Design review of a nanobody against a bacterial Sel1 repeat family protein

Target sequence: MTEDDFLKTMDGDAPPSEWSLPLQALWWDGKGDWEKAHSCAQDASDSDGSWVHAYLHRVEGDLGNAGYWYRRAGKPAHSGALQQEWREIVGHLLAQS

Starting nanobody: QVQLQESGGGLVQAGGSLRLSCAASGSIGERDAITWYRQAPGKQREWVATMGIYGLTAYASSVEGRFTLSRDNAKNTVYLQMNSLKPEDTAVYYCNLIRRGVEYWGQGTQVTVSS

Here is the predicted structure of the unmutated complex.
Amino acid sequence: MTEDDFLKTMDGDAPPSEWSLPLQALWWDGKGDWEKAHSCAQDASDSDGSWVHAYLHRVEGDLGNAGYWYRRAGKPAHSGALQQEWREIVGHLLAQS
Amino acid sequence: QVQLQESGGGLVQAGGSLRLSCAASGSIGERDAITWYRQAPGKQREWVATMGIYGLTAYASSVEGRFTLSRDNAKNTVYLQMNSLKPEDTAVYYCNLIRRGVEYWGQGTQVTVSS
């Protein structure tokens, strides 16, 4: 599935339930619902979930909490543009299929 | 509360171009999503294109390569550039904004493509 295909699902009311929780989180983020995005990332217990979780805290400007979740994901804290990180995470998640 | 106003519709010959505008009454941020839909007589409303968060774009397969989204943040406006228009593109075009889970809709603008 391409990034373009992922974005085309945004006409729906909810992300496909068969998607991984980290990917569902980025779907909610794309819809502008940070709270649901954060809930999905928090329910994901793997390193991908921790990475999305860290990104979402950067979105809200809580860099201390973001740092905690980057460490849990095994990644250095991202300091680049939020859009660039979003693309990196989505690309990573879509490549796993 | 956000009010949306579409404009730029009209009559055009096949192969022609139009640019639709979706002007918002307030600021449109990088984290807002703007979607264009269209509805032809007797048909269901059809998704056309979305400018998602960060200005990321997605297009329906029927318009990909012909339609292009852009934005002007100073004017709080998202544009839909429609090139190589076909009679099947004839419809009322609506813009939609989703912010914090709330949907806002414009009144629509008519696009008519004659052969």
């Amino acid at each position: 599935m391409t990034e373009d295909d992922f974005l085309k699902t945004m006409d729906g009311d909810a992300p496909p339930s068969e998607w991984s929780l980290p990917l569902q989180a980025l779907w909610w983020d794309g819809k502008g619902d940070w709270e649901k995005a954060h809930s999905c990332a928090q329910d994901a217990s793997d390193s991908d979930g921790s990475w999305v979780h860290a990104y979402l805290h950067r979105v809200e400007g809580d860099l201390g909490n973001a740092g905690y979740w980057y460490r849990r994901a095994g990644k250095p804290a991202h300091s680049g543009a939020l859009q660039q990180e979003w693309r990196e995470i989505v690309g990573h998640l879509l490549a796993q299929s | 509360q956000v009010q949306l106003q579409e404009s730029g519709g009209g009559l055009v010959q096949a192969g022609g171009s139009l640019r639709l505008s979706c002007a918002a009454s307030g600021s449109i941020g990088e984290r807002d999503a703007i979607t264009w839909y269209r509805q032809a007589p007797g048909k269901q409303r059809e998704w056309v294109a979305t400018m998602g968060i960060y200005g990321l774009t997605a297009y329906a397969s029927s318009v990909e390569g012909r339609f292009t989204l852009s934005r002007d943040n100073a004017k709080n406006t998202v544009y839909l550039q429609m090139n190589s228009l076909k009679p099947e593109d004839t419809a009322v075009y609506y813009c939609n904004l989703i912010r914090r889970g709330v949907e806002y809709w414009g009144q629509g603008t008519q696009v008519t493509v004659s052969s």

The site is mostly helical. It takes in target D4, L7, K8, M10 and D11, the stretch from D29 to W34 with its loop residues G32 and D33, and Y55, V59, L82, Q83 and W86. Nanobody numbering is sequential along the chain. Every structure and binding outcome here is a computational prediction, not a measurement.

At the start, CDR2 supplies much of the interface. Binder I53 rests on target D29, G30 and W86, while binder Y54 lies against target L82, Q83 and W86 and hydrogen-bonds to Y55. Binder L56 touches target L7 and W86, and binder A58 touches L7. Binder R31 in CDR1 forms a salt bridge with target D29, as does framework E64 with target K8, and framework W47 leans on target K8 and D11. Mutations are in the binder, and each mutant is compared with its parent, the best design so far.

Engineered into the starting design, G to W at position 52 and T to V at position 57 are predicted to tighten binding greatly. In CDR2, G52 has no stable contact, whereas W52 lies against target L7, M10, D11 and K31 and hydrogen-bonds to the L7 backbone. Position 57 stays peripheral, with valine grazing target D4 and L7. The added contact surface plausibly helps, though neither mutation is tested alone. This mutant becomes the parent.

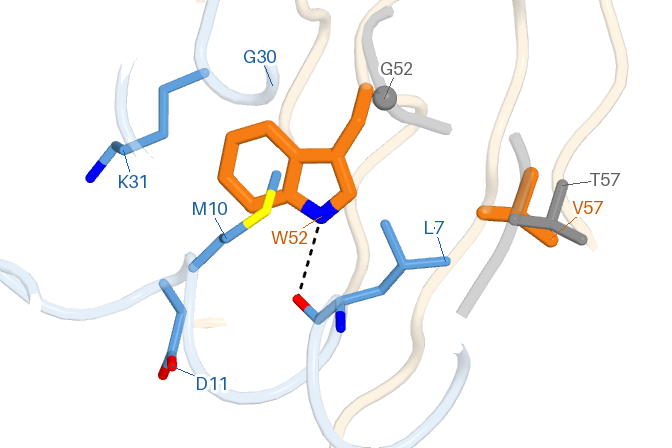
G to W at 52 and T to V at 57 near target L7, M10, D11 and K31, with old side chains gray, new ones orange and target residues blue. Each close-up shows one of several predicted models, with close polar atoms joined by dashes; some don't hold up in repeat predictions, and the text doesn't count them.

From what the model says, I to L at position 53 with Y to G at position 54 likely diminishes binding severely. No reliable complex emerges. In the parent, I53 sits on target D29 and G30 and shares a backbone hydrogen bond with G30. Leucine is a modest change there, while glycine removes the whole ring facing target L82, Q83 and W86, making it the likelier culprit.

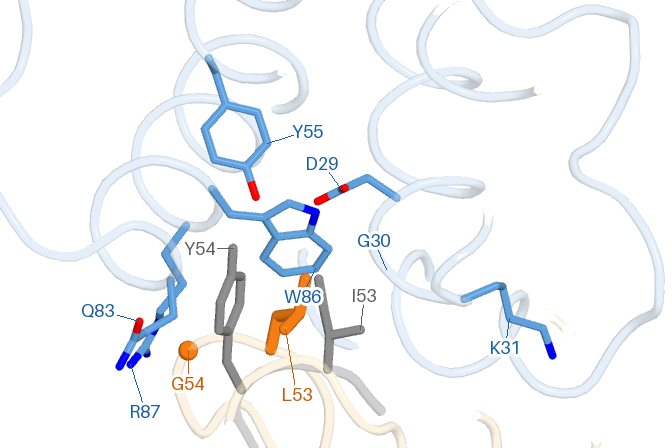
I to L at 53 and Y to G at 54, with target D29, G30, Y55 and W86.

R to H at position 31 with Y to R at position 54 is predicted to strongly disfavor complex formation. Binder R31 normally pairs with target D29, hydrogen-bonds to Y55 and touches V59. Histidine is shorter and mostly neutral, and arginine at 54 brings charge to a largely nonpolar patch. Either could explain why the model finds no convincing placement.

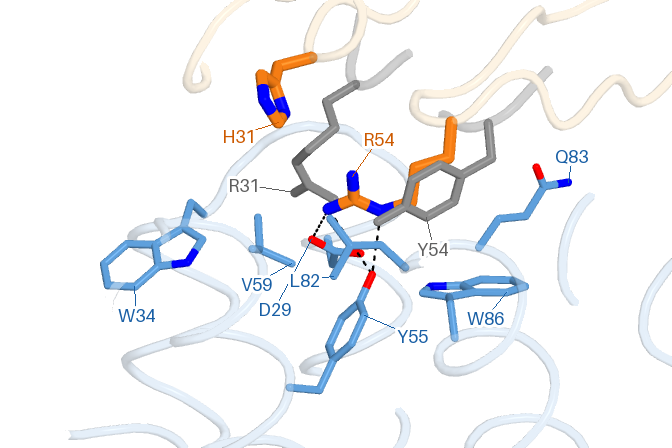
R to H at 31 and Y to R at 54, with target D29, Y55, V59 and W86.

Built into the parent, R to T at position 31, I to L at position 53 and Y to Q at position 54 loosen predicted binding sharply. The binding mode becomes uncertain. Threonine cannot form a salt bridge with target D29, and glutamine offers no aromatic face to target W86, so two anchors are probably weakened at once.

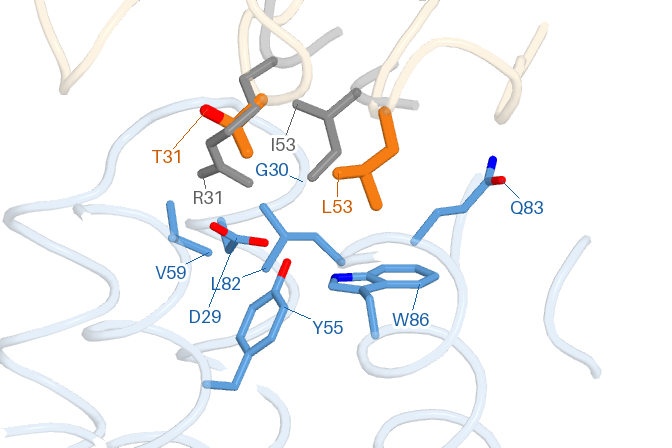
R to T at 31 and I to L at 53, with target D29, G30, Y55 and V59.

According to the model, A to Q at position 58 with Y to S at position 59 likely reduces binding a great deal, leaving no dependable pose. Binder A58 fits against target L7 and K8, where glutamine may be too long. Binder Y59 only brushes K8, although its ring may support the nanobody's own structure.

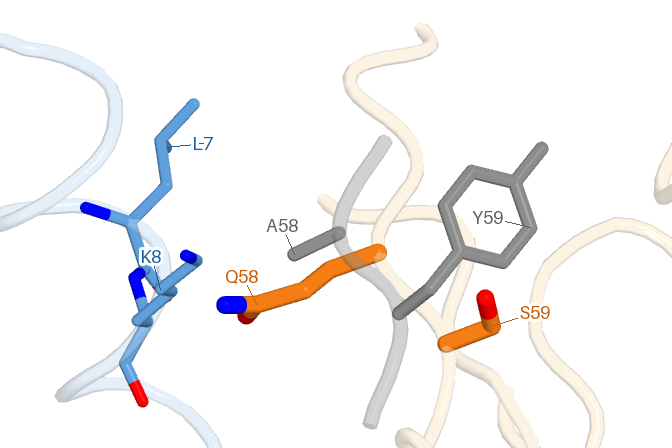
A to Q at 58 and Y to S at 59, with target L7 and K8.

R to Y at position 31, L to V at position 56 and A to L at position 58 likely work strongly against the modelled complex. No pose is trustworthy. The charge facing target D29 disappears, valine has less reach than L56 toward target L7 and W86, and leucine may crowd target L7 and K8. Their separate effects are unknown.

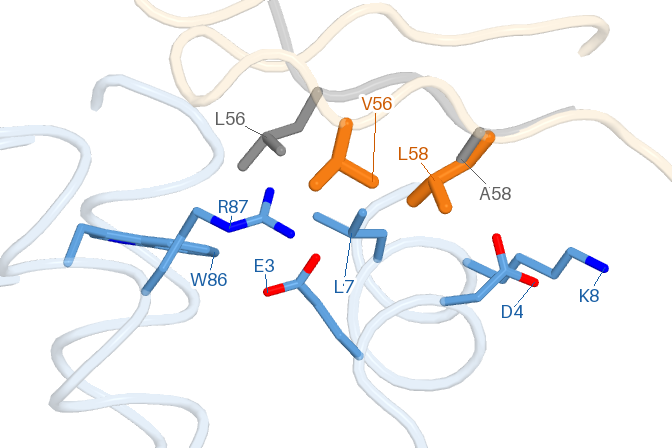
L to V at 56 and A to L at 58, overlaid on the parent's pose, with target L7, K8 and W86.

Introduced into the parent, I to Q at position 53 and V to R at position 57 are expected to weaken binding greatly. The model cannot place this mutant with confidence. Since V57 hardly meets target D4 and L7, suspicion falls on the polar replacement for I53 against target D29 and G30, though the bulky arginine is not cleared.

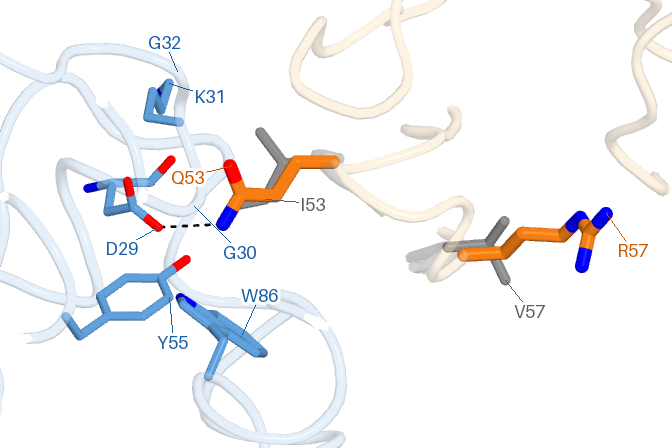
I to Q at 53 and V to R at 57, with target D29, G30 and W86.

By the model's account, I to S at position 53, Y to W at position 54 and Y to A at position 59 likely cut binding severely. The complex is poorly defined. Serine offers less surface to target D29 and G30, and alanine removes a ring that skims target K8. Tryptophan keeps 54 aromatic but may be too large beside target L82, Q83 and W86.

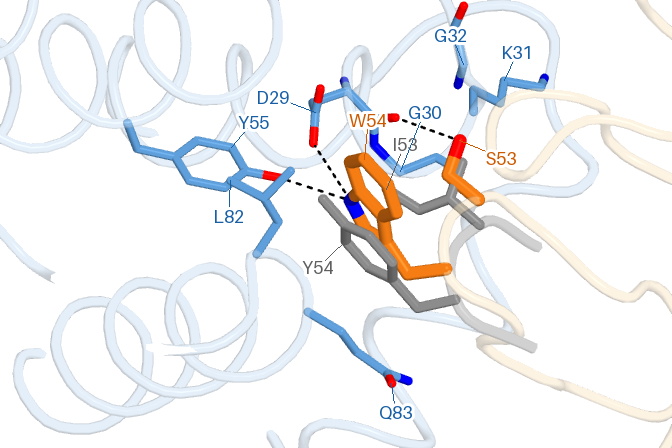
I to S at 53 and Y to W at 54, with target D29, G30, Y55, L82 and Q83.

A to Y at position 33 with Y to L at position 54 is computed to make complex formation far less favorable. No credible arrangement is found. Binder A33, in CDR1, just reaches target K31, and tyrosine may not fit there. Leucine keeps 54 hydrophobic but lacks the flat ring that lies against target L82, Q83 and W86.

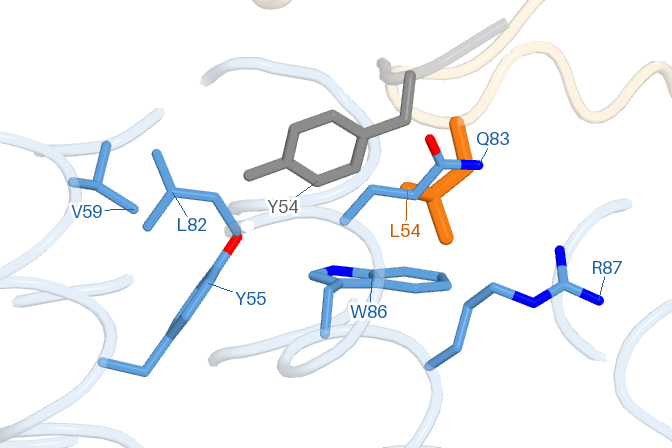
Y to L at 54, overlaid on the parent's pose, with target Y55, L82, Q83 and W86.

Placed in the parent, I to R at position 53, A to M at position 58 and G to Q at position 101 loosen modelled binding drastically. The pose is again unresolved. Arginine might seem a match for target D29, but it replaces compact packing with a long, flexible chain. The other mutations add bulk beside target L7 and K8 and in CDR3, where G101 skirts target G32 and D33, so crowding is also plausible.

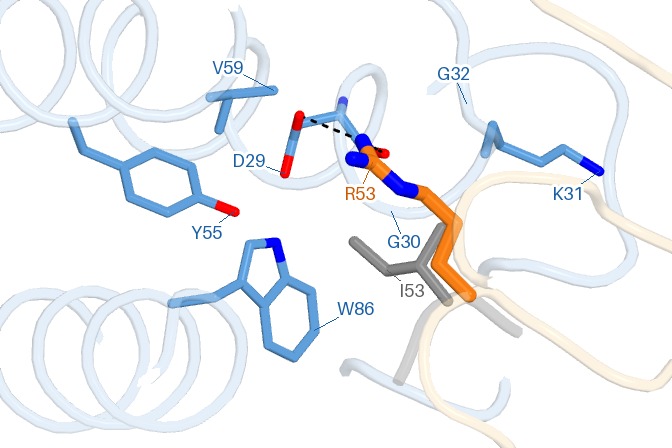
I to R at 53, with target D29, G30, K31 and W86.

The model suggests that I to T at position 53 with G to M at position 101 likely diminishes binding heavily, with no settled pose. Threonine keeps isoleucine's branching but presents less nonpolar surface to target D29 and G30. Methionine may restrict the CDR3 backbone near target G32 and D33.

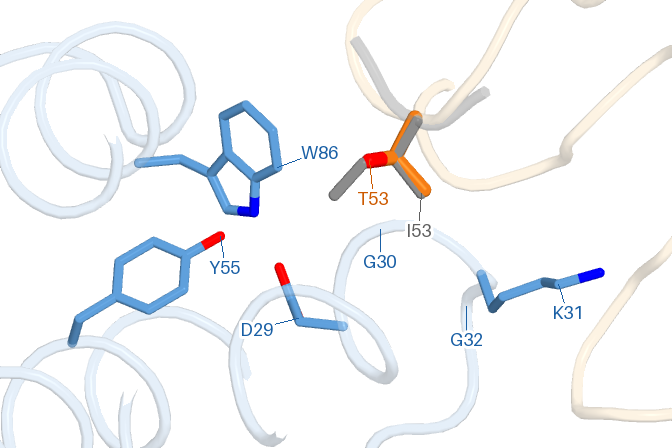
I to T at 53, with target D29, G30, K31 and G32.

A to S at position 33, W to A at position 52 and Y to F at position 54 are predicted to favor complex formation. Binder S33 now packs against target K31 and hydrogen-bonds to its backbone, and binder I98 in CDR3 also reaches K31. F54 keeps the contacts with target L82, Q83 and W86 without the hydrogen bond to Y55. A52 gives up tryptophan's packing and hydrogen bond, only grazing target L7, M10 and G30. Neither lost bond appears essential, and the closer fit around K31 may compensate. All three mutations carry forward in the new parent.

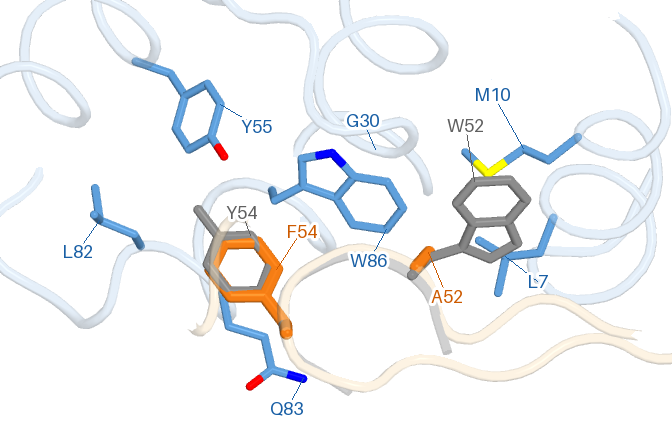
W to A at 52 and Y to F at 54, with target L7, M10, Y55, L82, Q83 and W86.

Engineered into this parent, A to G at position 58 and G to S at position 101 are predicted to loosen binding greatly. S101 retains glycine's backbone hydrogen bond with target G32 and adds bonds to target D33 and the W34 and E35 backbone, while binder W47 gains target M10. However, G58 loses target K8 and scarcely reaches L7, and binder R100 loses its backbone bond with G32. These losses seem to outweigh the new polar contacts.

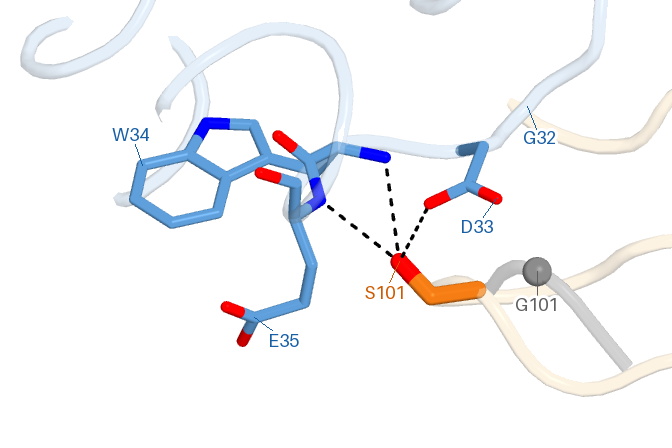
G to S at 101, with target G32, D33, W34 and E35.

From what the model says, S to A at position 33, I to L at position 53 and V to T at position 57 likely diminish binding sharply. L53 keeps isoleucine's contacts and adds target W86, and T57 remains marginal. A33 still touches target K31 but cannot hydrogen-bond through its side chain. Binder I98 shifts from target K31 to D33, binder R100 loses its bond to target G32, and binder W47 leaves target K8. A poorer grip on the K31 and G32 stretch may be responsible.

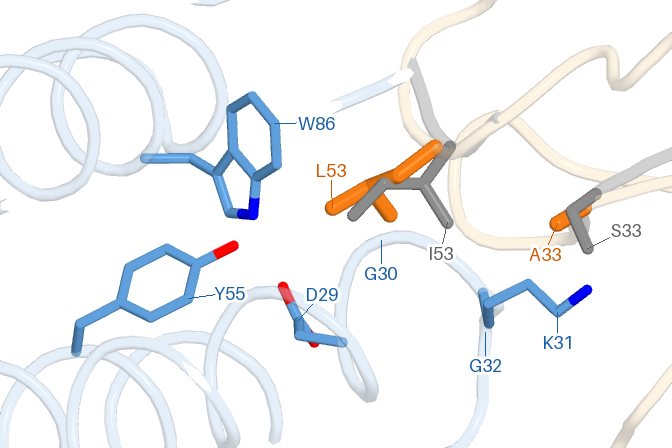
S to A at 33 and I to L at 53, with target D29, G30, K31, G32 and W86.

F to Y at position 54, I to P at position 98 and G to E at position 101 likely disfavor the predicted complex strongly. Y54 regains its hydrogen bond to target Y55, but P98 barely reaches target K31, where isoleucine packs against both K31 and G32. E101 makes no lasting contact, and both CDR3 backbone bonds to target G32 vanish. Tyrosine serves in earlier parents, so CDR3 is the likelier cause.

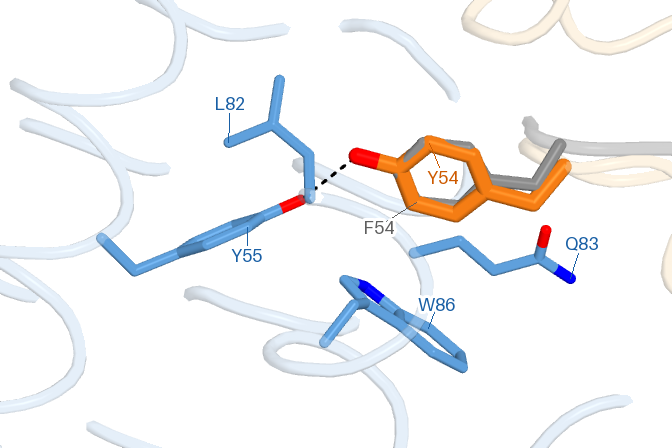
F to Y at 54, with target Y55, L82, Q83 and W86.

Added to the parent, S to H at position 33, I to Y at position 53 and F to K at position 54 are expected to loosen binding severely. The model offers no reliable pose. Larger rings may crowd target D29, G30 and K31, while lysine trades the aromatic packing on target L82, Q83 and W86 for a charge.

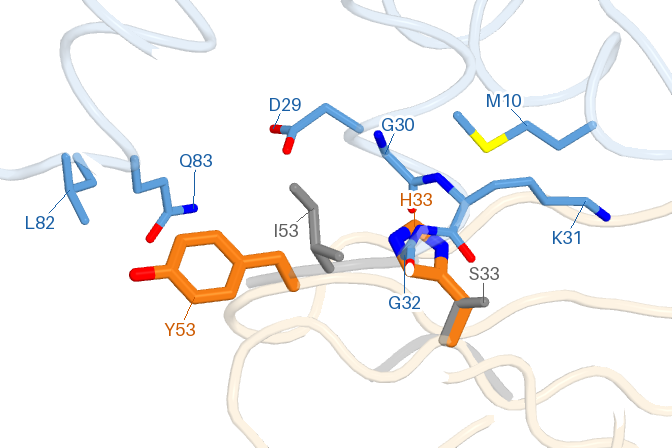
S to H at 33 and I to Y at 53, overlaid on the parent's pose, with target D29, G30, K31 and G32.

In the model, A to N at position 52 with I to E at position 98 likely diminishes binding. N52 packs more closely than alanine on target M10 and G30, and E98 replaces isoleucine's packing with a salt bridge to target K31. Meanwhile, binder L56 moves from target W86 to R87, binder R31 leaves target V59, and binder G101 loses its bond with target G32. The salt bridge, probably exposed to water, does not appear to repay these losses.

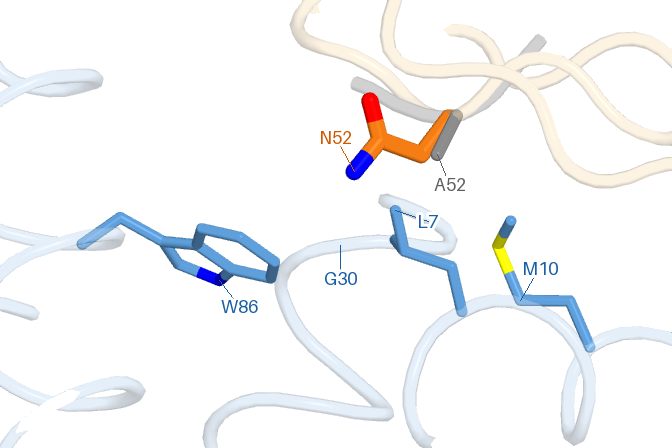
A to N at 52, with target L7, M10, G30 and W86.

The best design overall carries A to S at position 33, G to A at position 52, Y to F at position 54 and T to V at position 57. Its interface is modelled with confidence, and it is predicted to bind far better than the start.

Final nanobody: QVQLQESGGGLVQAGGSLRLSCAASGSIGERDSITWYRQAPGKQREWVATMAIFGLVAYASSVEGRFTLSRDNAKNTVYLQMNSLKPEDTAVYYCNLIRRGVEYWGQGTQVTVSS

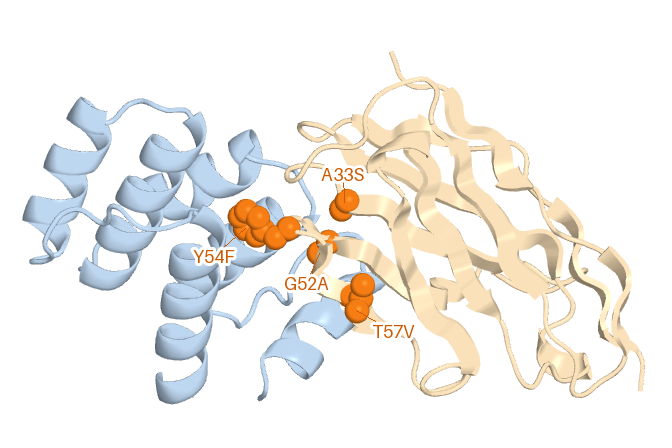
The final complex, with the target pale blue, the binder pale orange and side chains that differ from the start as orange spheres.

The predictions favor a binder that holds the target's D29 to G32 stretch closely. Binder R31 supplies positive charge for D29, I53 gives nonpolar packing and a backbone bond at G30, and the small hydroxyl of S33 reaches the K31 backbone. Hydrophobic I98 covers K31 and G32, while the R100 and G101 backbones bond to G32. Elsewhere, the model favors phenylalanine or tyrosine at 54 against target L82, Q83 and W86, leucine at 56 between L7 and W86, and alanine at 58 against L7 and K8, with framework W47 and E64 also engaging K8. Position 52 accommodates either tryptophan or alanine.

Because every mutant combines mutations, the cautions apply to individual positions only by inference. The predictions argue against losing the charge at 31 or the ring at 54, putting bulk at 33, changing the size of 58, and replacing I53, I98 or G101. They also give little reason to add polar contacts at the expense of existing packing or the backbone bonds to target G32.